# A nanobody against ribosomal protein bS20c

A tyrosine near the target's C-terminus marks this site, lying between a hydrophobic helical surface and the chain's tail. The target is small ribosomal subunit protein bS20c from Rhodymeniophycidae.

Target sequence: MSQISSTTKKKRITLRNRHRNKRYKLSIKVAIKRYLSSVQSSQNNEKISTICQKNLSLVYKRIDKAVKRKVMHQNTASRKKAKLAKIINYTSIN

Starting nanobody: QVQLVESGGGLVQPGRSLRLSCAASGYISPRYTMAWYRQAPGKQRELVASIFGSVYEEYADSVKGRFTISRDNGKNTVYLQMNSLKPEDTAVYYCNVRNSDYWGQGTQVTVSS

Here is the predicted structure of the unmutated complex.
Amino acid sequence: MSQISSTTKKKRITLRNRHRNKRYKLSIKVAIKRYLSSVQSSQNNEKISTICQKNLSLVYKRIDKAVKRKVMHQNTASRKKAKLAKIINYTSIN
Amino acid sequence: QVQLVESGGGLVQPGRSLRLSCAASGYISPRYTMAWYRQAPGKQRELVASIFGSVYEEYADSVKGRFTISRDNGKNTVYLQMNSLKPEDTAVYYCNVRNSDYWGQGTQVTVSS
Repeated sequence: MSQISSTTKKKRITLRNRHRNKRYKLSIKVAIKRYLSSVQSSQNNEKISTICQKNLSLVYKRIDKAVKRKVMHQNTASRKKAKLAKIINYTSIN
Repeated sequence: QVQLVESGGGLVQPGRSLRLSCAASGYISPRYTMAWYRQAPGKQRELVASIFGSVYEEYADSVKGRFTISRDNGKNTVYLQMNSLKPEDTAVYYCNVRNSDYWGQGTQVTVSS
């Protein structure tokens, strides 16, 4: 009775957390794809570089939210941000 | 017109490794994403791995930890190191530049005991 209810409650919480974590991870992946696409489309254009920087800011915001919600560890997030920040330099390559 | 040539496929036993290569016939800017796709008979082509420049990589969940994509410092060659191969990895593997129609003939990978 209470043991069955406790087991069902734990299973429900685990599934909820798994779905929530997947949503945060997907949100980051979508933002990164948008960012990379904007860098690929750029051609040494200052307006396009501003669009790329705006997209990078969105990626950072999504990563920070995932860290706040404990979906991603801070060290993992810092490494990912550093890699993504370097990508902006490709806007000046032909 | 840039052409892509995949190589390195073959028949191997489960648990073995293969390294695929993708050579482009001309310059491809490092600001383009290069990717490996695969297609098994009767299935849709699926993304396996992608690399932007030489610094940012993504993998399909089914290959994480087993496959590694790499790129030769903005040169025209991309690699896919495939370790711990499984029968479900059996497919024709294709290399492509993101947002382009540049498709090679592919290279067959067959994992069978």

All structures and outcomes here are computed, and none has been confirmed by experiment. Numbering runs sequentially along each chain. Each trial alters the baseline, the best nanobody so far, and substitutions carry forward only where stated.

## CDR1 and the neighboring helical surface

Trial 1. What happens with histidine in place of Arg31 in CDR1?

Result: Predicted affinity falls sharply. Arg31 hydrogen-bonds to the backbone of target loop residues Ser42 and Ile93, whereas the variant cannot be placed reliably. Histidine may lack the necessary reach.

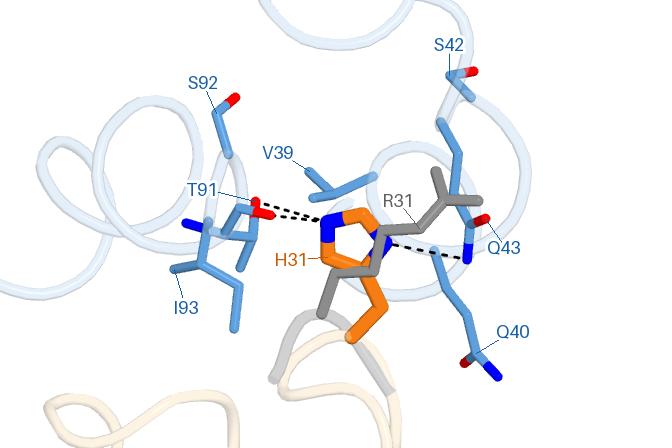
Histidine (orange) in place of Arg31 (gray), with target residues including Ser42 and Ile93 in blue. Throughout, dashed lines are the polar contacts of just the one model drawn; some don't hold up in repeat predictions, and the text doesn't count them.

Trial 2. What about tyrosine in place of Arg31, plus lysine in place of Phe52 and isoleucine in place of Val55 in CDR2?

Result: The calculation strongly disfavors the combination. In the baseline, Phe52 rests against target Leu36, Val39, Ile87 and Tyr90, while Val55 only grazes the surface. The variant has no dependable binding geometry. A charge on that hydrophobic patch could be costly, but no substitution is isolated.

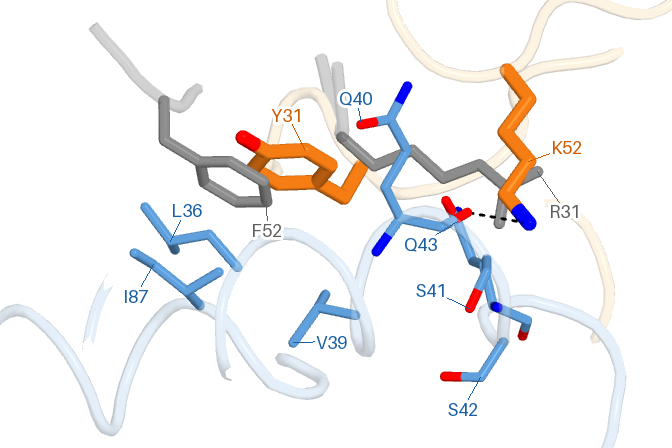
Tyrosine in place of Arg31 and lysine in place of Phe52, with target Leu36, Val39, Ser42 and Ile87.

Trial 3. How does tryptophan in place of Phe52 fare?

Result: It underperforms in silico. Phenylalanine's packing across both target helices gives way to an uncertain placement, perhaps because the double ring is too bulky.

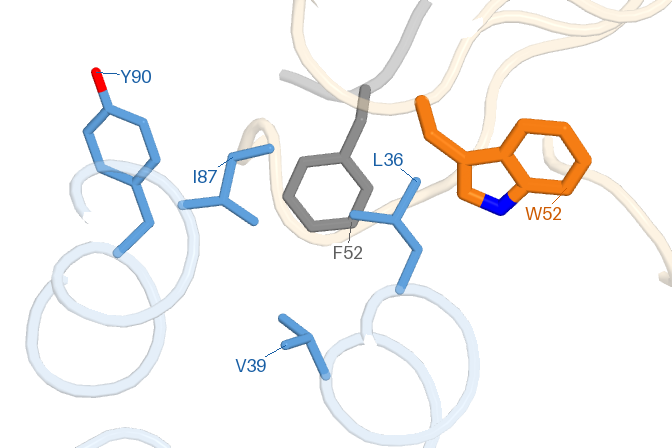
Tryptophan in place of Phe52, with target Leu36, Val39, Ile87 and Tyr90.

## Across the binding loops

Trial 4. What follows from leucine in place of Pro30, aspartate in place of Glu57 and glutamate in place of Arg98?

Result: Computed binding goes up, and all three enter the baseline. Asp57 in CDR2 forms a salt bridge with target Lys83, where Glu57 had no lasting contact. In CDR3, Glu98 brushes target Gln40 and removes a positive charge near target Lys33. In CDR1, Leu30 only skims target Tyr90 and Asn94, whereas proline packed against Tyr90 and Ile93.

Binder Tyr27 and Ser29 lose their hydrogen bonds to target Asn94, and Arg31 loses its bond to the target backbone at Ile93 but gains one at Val39. Better charge pairing may outweigh the losses, though no single substitution can take the credit.

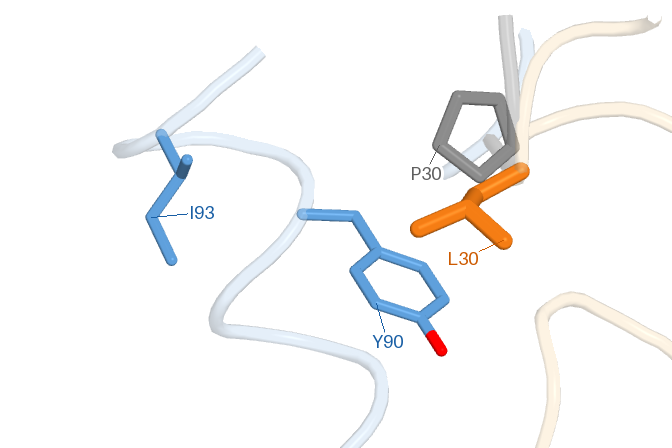
Leucine in place of Pro30, with target Tyr90 and Ile93.

## CDR2 over the two helices

Trial 5. What does histidine in place of Tyr56 do?

Result: It is predicted to be very damaging. Tyr56 lies against target Ile32, Leu36, Leu84 and Ile87, and no reliable complex emerges with histidine. A smaller, more polar ring probably covers these aliphatic side chains poorly.

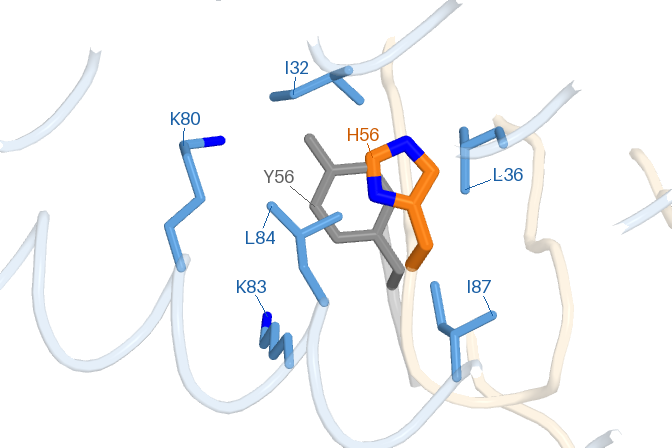
Histidine in place of Tyr56, with target Ile32, Leu36, Leu84 and Ile87.

Trial 6. And valine in place of Tyr56?

Result: Computed binding goes down steeply, leaving the nanobody's position unresolved. Valine is hydrophobic but presumably too short to span the patch that tyrosine covers.

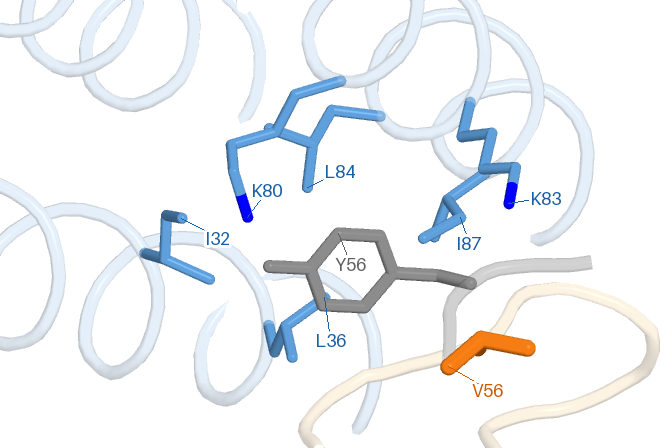
Valine in place of Tyr56, overlaid on the baseline pose, with target Ile32, Leu36, Leu84 and Ile87.

## Around the target's Ser42 loop and Tyr90

Trial 7. What comes of asparagine in place of Arg31, aspartate in place of Val55 and leucine in place of Glu98?

Result: The trio underperforms badly in silico. Baseline Arg31 hydrogen-bonds to the target backbone at Val39, Ser42 and Tyr90, while Val55 and Glu98 make only glancing contacts. Shortening residue 31 may break that network, but with three changes and no trustworthy pose, the cause stays open.

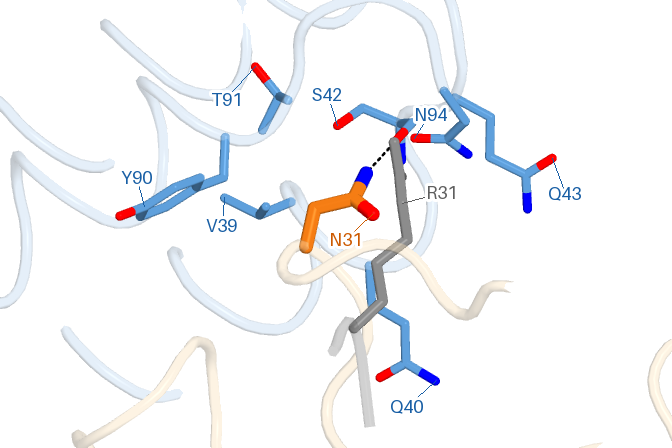
Asparagine in place of Arg31, with target Val39, Gln40, Ser42 and Tyr90.

Trial 8. How about glycine in place of Leu30, lysine in place of Arg31 and serine in place of Gly53?

Result: Predicted affinity falls. Lys31 keeps arginine's packing against target Gln40 and its bond to the Ser42 backbone, but not its other hydrogen bonds. Binder positions 30 and 53 both lose their light touch on target Tyr90. Any of these losses could contribute.

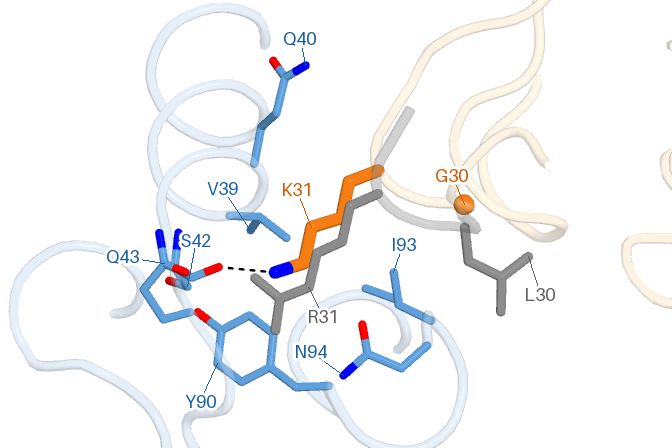
Lysine in place of Arg31 and glycine in place of Leu30, with target Gln40, Ser42 and Tyr90.

Trial 9. What is the effect of lysine in place of Arg31, proline in place of Asp57 and aspartate in place of Asn99?

Result: This set is heavily disfavored by the calculation and yields no clear pose. Asn99 in CDR3 had no stable contact to lose. Proline cannot keep the salt bridge to target Lys83 and might distort CDR2, though its share of the damage is unknown.

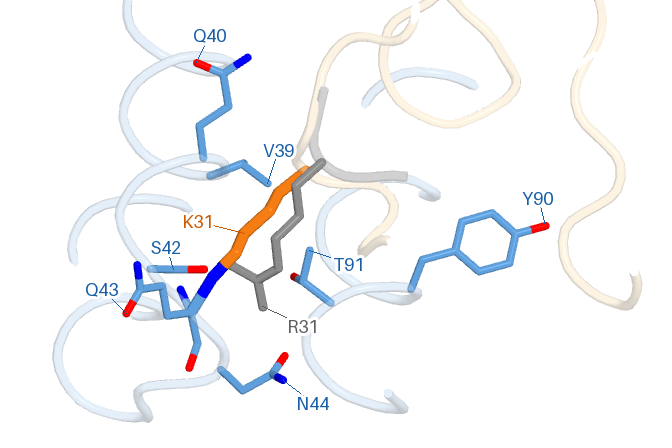
Lysine in place of Arg31, with target Val39, Gln40, Ser42 and Tyr90.

Trial 10. Does glutamine in place of Gly53 change anything?

Result: Computed binding goes down. Glutamine packs against target Ile87 and Tyr90, where glycine merely grazed Tyr90. The added contact does not explain the decline.

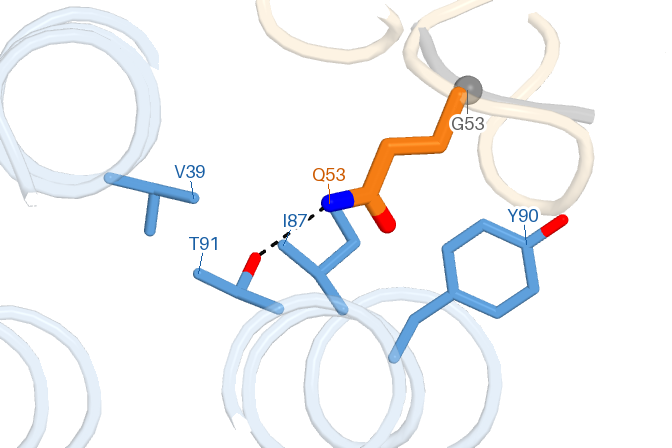
Glutamine in place of Gly53, with target Ile87 and Tyr90.

Trial 11. What does lysine in place of Arg31 do alone?

Result: Predicted affinity rises, and Lys31 joins the baseline. It gives up arginine's bonds to the target backbone at Val39 and Tyr90 but retains the Ser42 bonds and Gln40 packing. It also packs against target Ile93, bonds to that residue's backbone, and uses its own backbone to bond to target Gln40. Lysine seems to link the loop and tail better, which suggests that the setbacks in trials 8 and 9 depend on the accompanying substitutions.

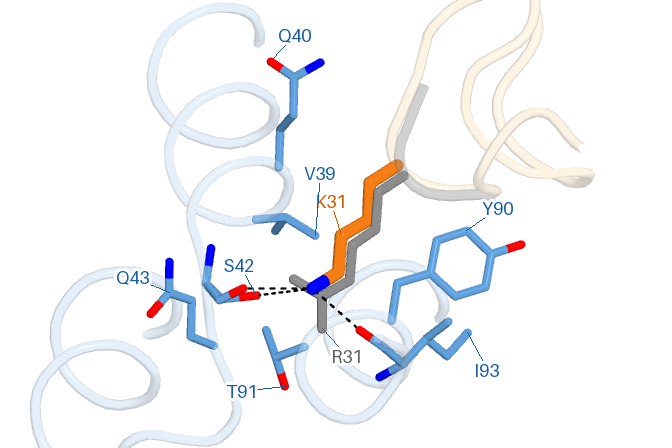
Lysine in place of Arg31, with target Gln40, Ser42 and Ile93.

## Along the target's C-terminal helix

Trial 12. How does tryptophan in place of Tyr56 compare?

Result: It is predicted to be tolerated, with essentially no change, so Tyr56 stays. Tryptophan covers the same hydrophobic patch and adds packing against target Lys80 and Lys83, but lacks the hydrogen bond that tyrosine now makes to Lys80. Binder Leu30 also gains contact with target Ile93. A large aromatic ring appears to be the main requirement at position 56.

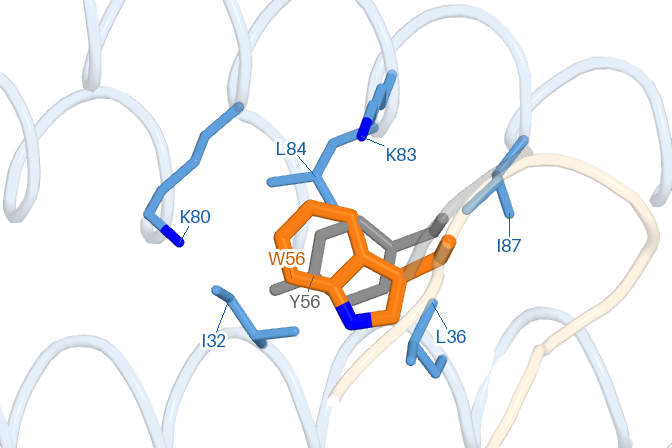
Tryptophan in place of Tyr56, with target Ile32, Leu36, Lys80, Lys83, Leu84 and Ile87.

Trial 13. What happens with isoleucine in place of Leu30, leucine in place of Ser54 and methionine in place of Glu58?

Result: Predicted affinity falls a long way, and the complex becomes uncertain. In the baseline, Leu30 packs against target Tyr90, Ser54 hydrogen-bonds to it, and Glu58 brushes target Ile32. Leucine's side chain cannot replace serine's hydrogen bond, which is one possible cause among several.

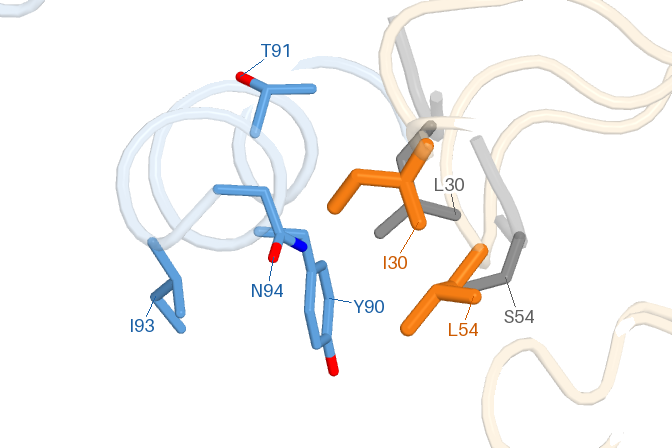
Isoleucine in place of Leu30 and leucine in place of Ser54, with target Tyr90 and Ile93.

Trial 14. What about aspartate in place of Ser54?

Result: It outperforms the baseline in silico and is carried forward. Asp54 keeps a side-chain hydrogen bond to target Tyr90, though the bond from serine's backbone is gone. Binder Leu30 gains packing against target Ile93, while binder Phe52 loses its packing against Tyr90. The carboxylate may be a stronger acceptor for the tyrosine hydroxyl.

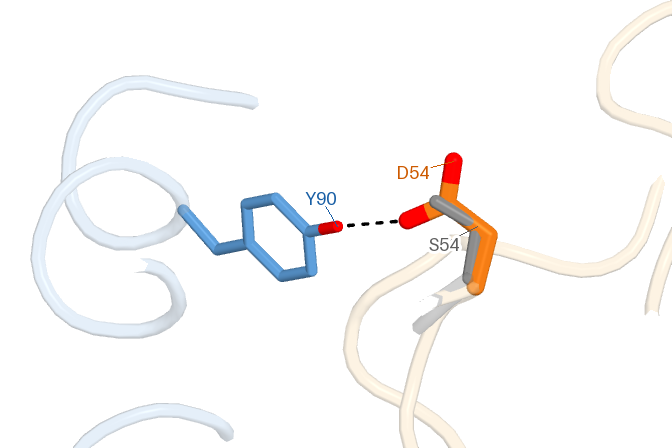
Aspartate in place of Ser54, with target Tyr90.

Trial 15. How does lysine in place of Tyr56 fare?

Result: The calculation strongly disfavors it and finds no convincing arrangement. Lysine removes the ring from the hydrophobic patch and would bring positive charge near target Lys80 and Lys83, both likely penalties.

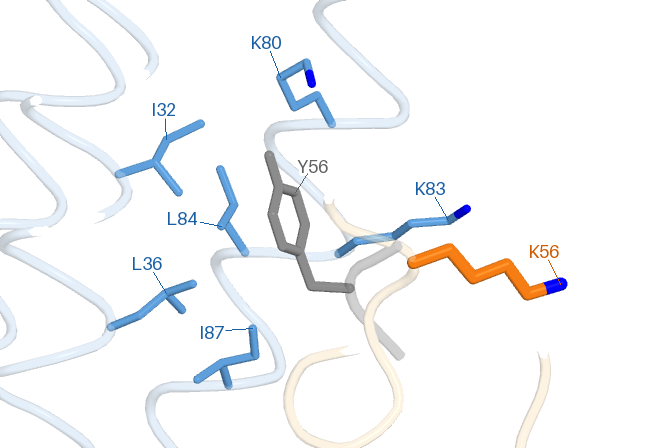
Lysine in place of Tyr56, overlaid on the baseline pose, with target Leu36, Lys80, Lys83 and Ile87.

Trial 16. What follows from proline in place of Phe52?

Result: It is predicted to be severely damaging. Phe52 sits against target Leu36, Val39 and Ile87, while the variant has no settled placement. Proline probably leaves that surface uncovered and may strain the loop.

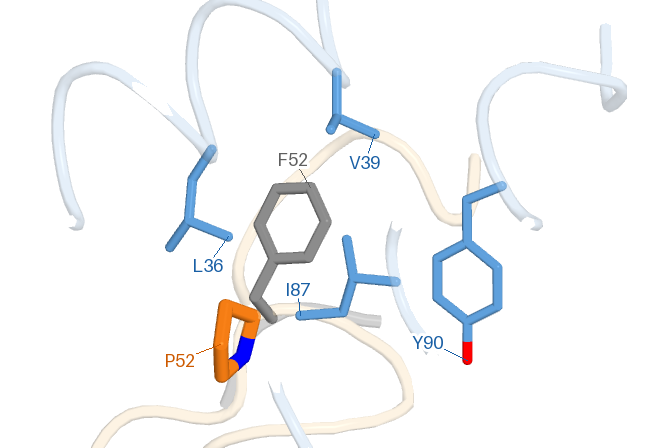
Proline in place of Phe52, overlaid on the baseline pose, with target Leu36, Val39, Ile87 and Tyr90.

## The whole interface

The best design comes from trial 14 and carries Leu30, Lys31, Asp54, Asp57 and Glu98. Its computed binding is far better than the starting nanobody's, and its interface is predicted with moderate confidence.

Final nanobody: QVQLVESGGGLVQPGRSLRLSCAASGYISLKYTMAWYRQAPGKQRELVASIFGDVYDEYADSVKGRFTISRDNGKNTVYLQMNSLKPEDTAVYYCNVENSDYWGQGTQVTVSS

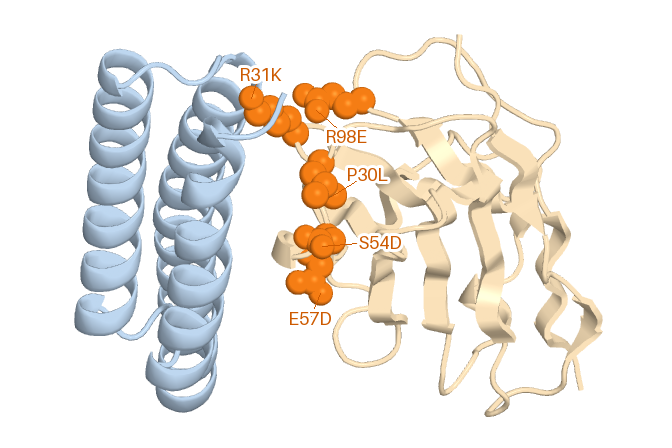
The final complex, with the target pale blue, the binder pale orange and side chains that differ from the start as orange spheres.

The predictions favor an aromatic core against the target's helices, with phenylalanine at binder position 52 and tyrosine or tryptophan at 56. Binder Val55 adds packing against target Lys83 and Ile87, and binder Leu30 against target Tyr90 and Ile93. Around this core, they favor lysine at 31 to reach the target backbone at Ser42 and Ile93, and aspartate at 54 to bond with target Tyr90. Aspartate at 57, paired with target Lys83, is favored as part of a set with Leu30 and Glu98.

The predictions argue against histidine at 31, tryptophan or proline at 52, glutamine in place of Gly53, and smaller or positively charged side chains at 56.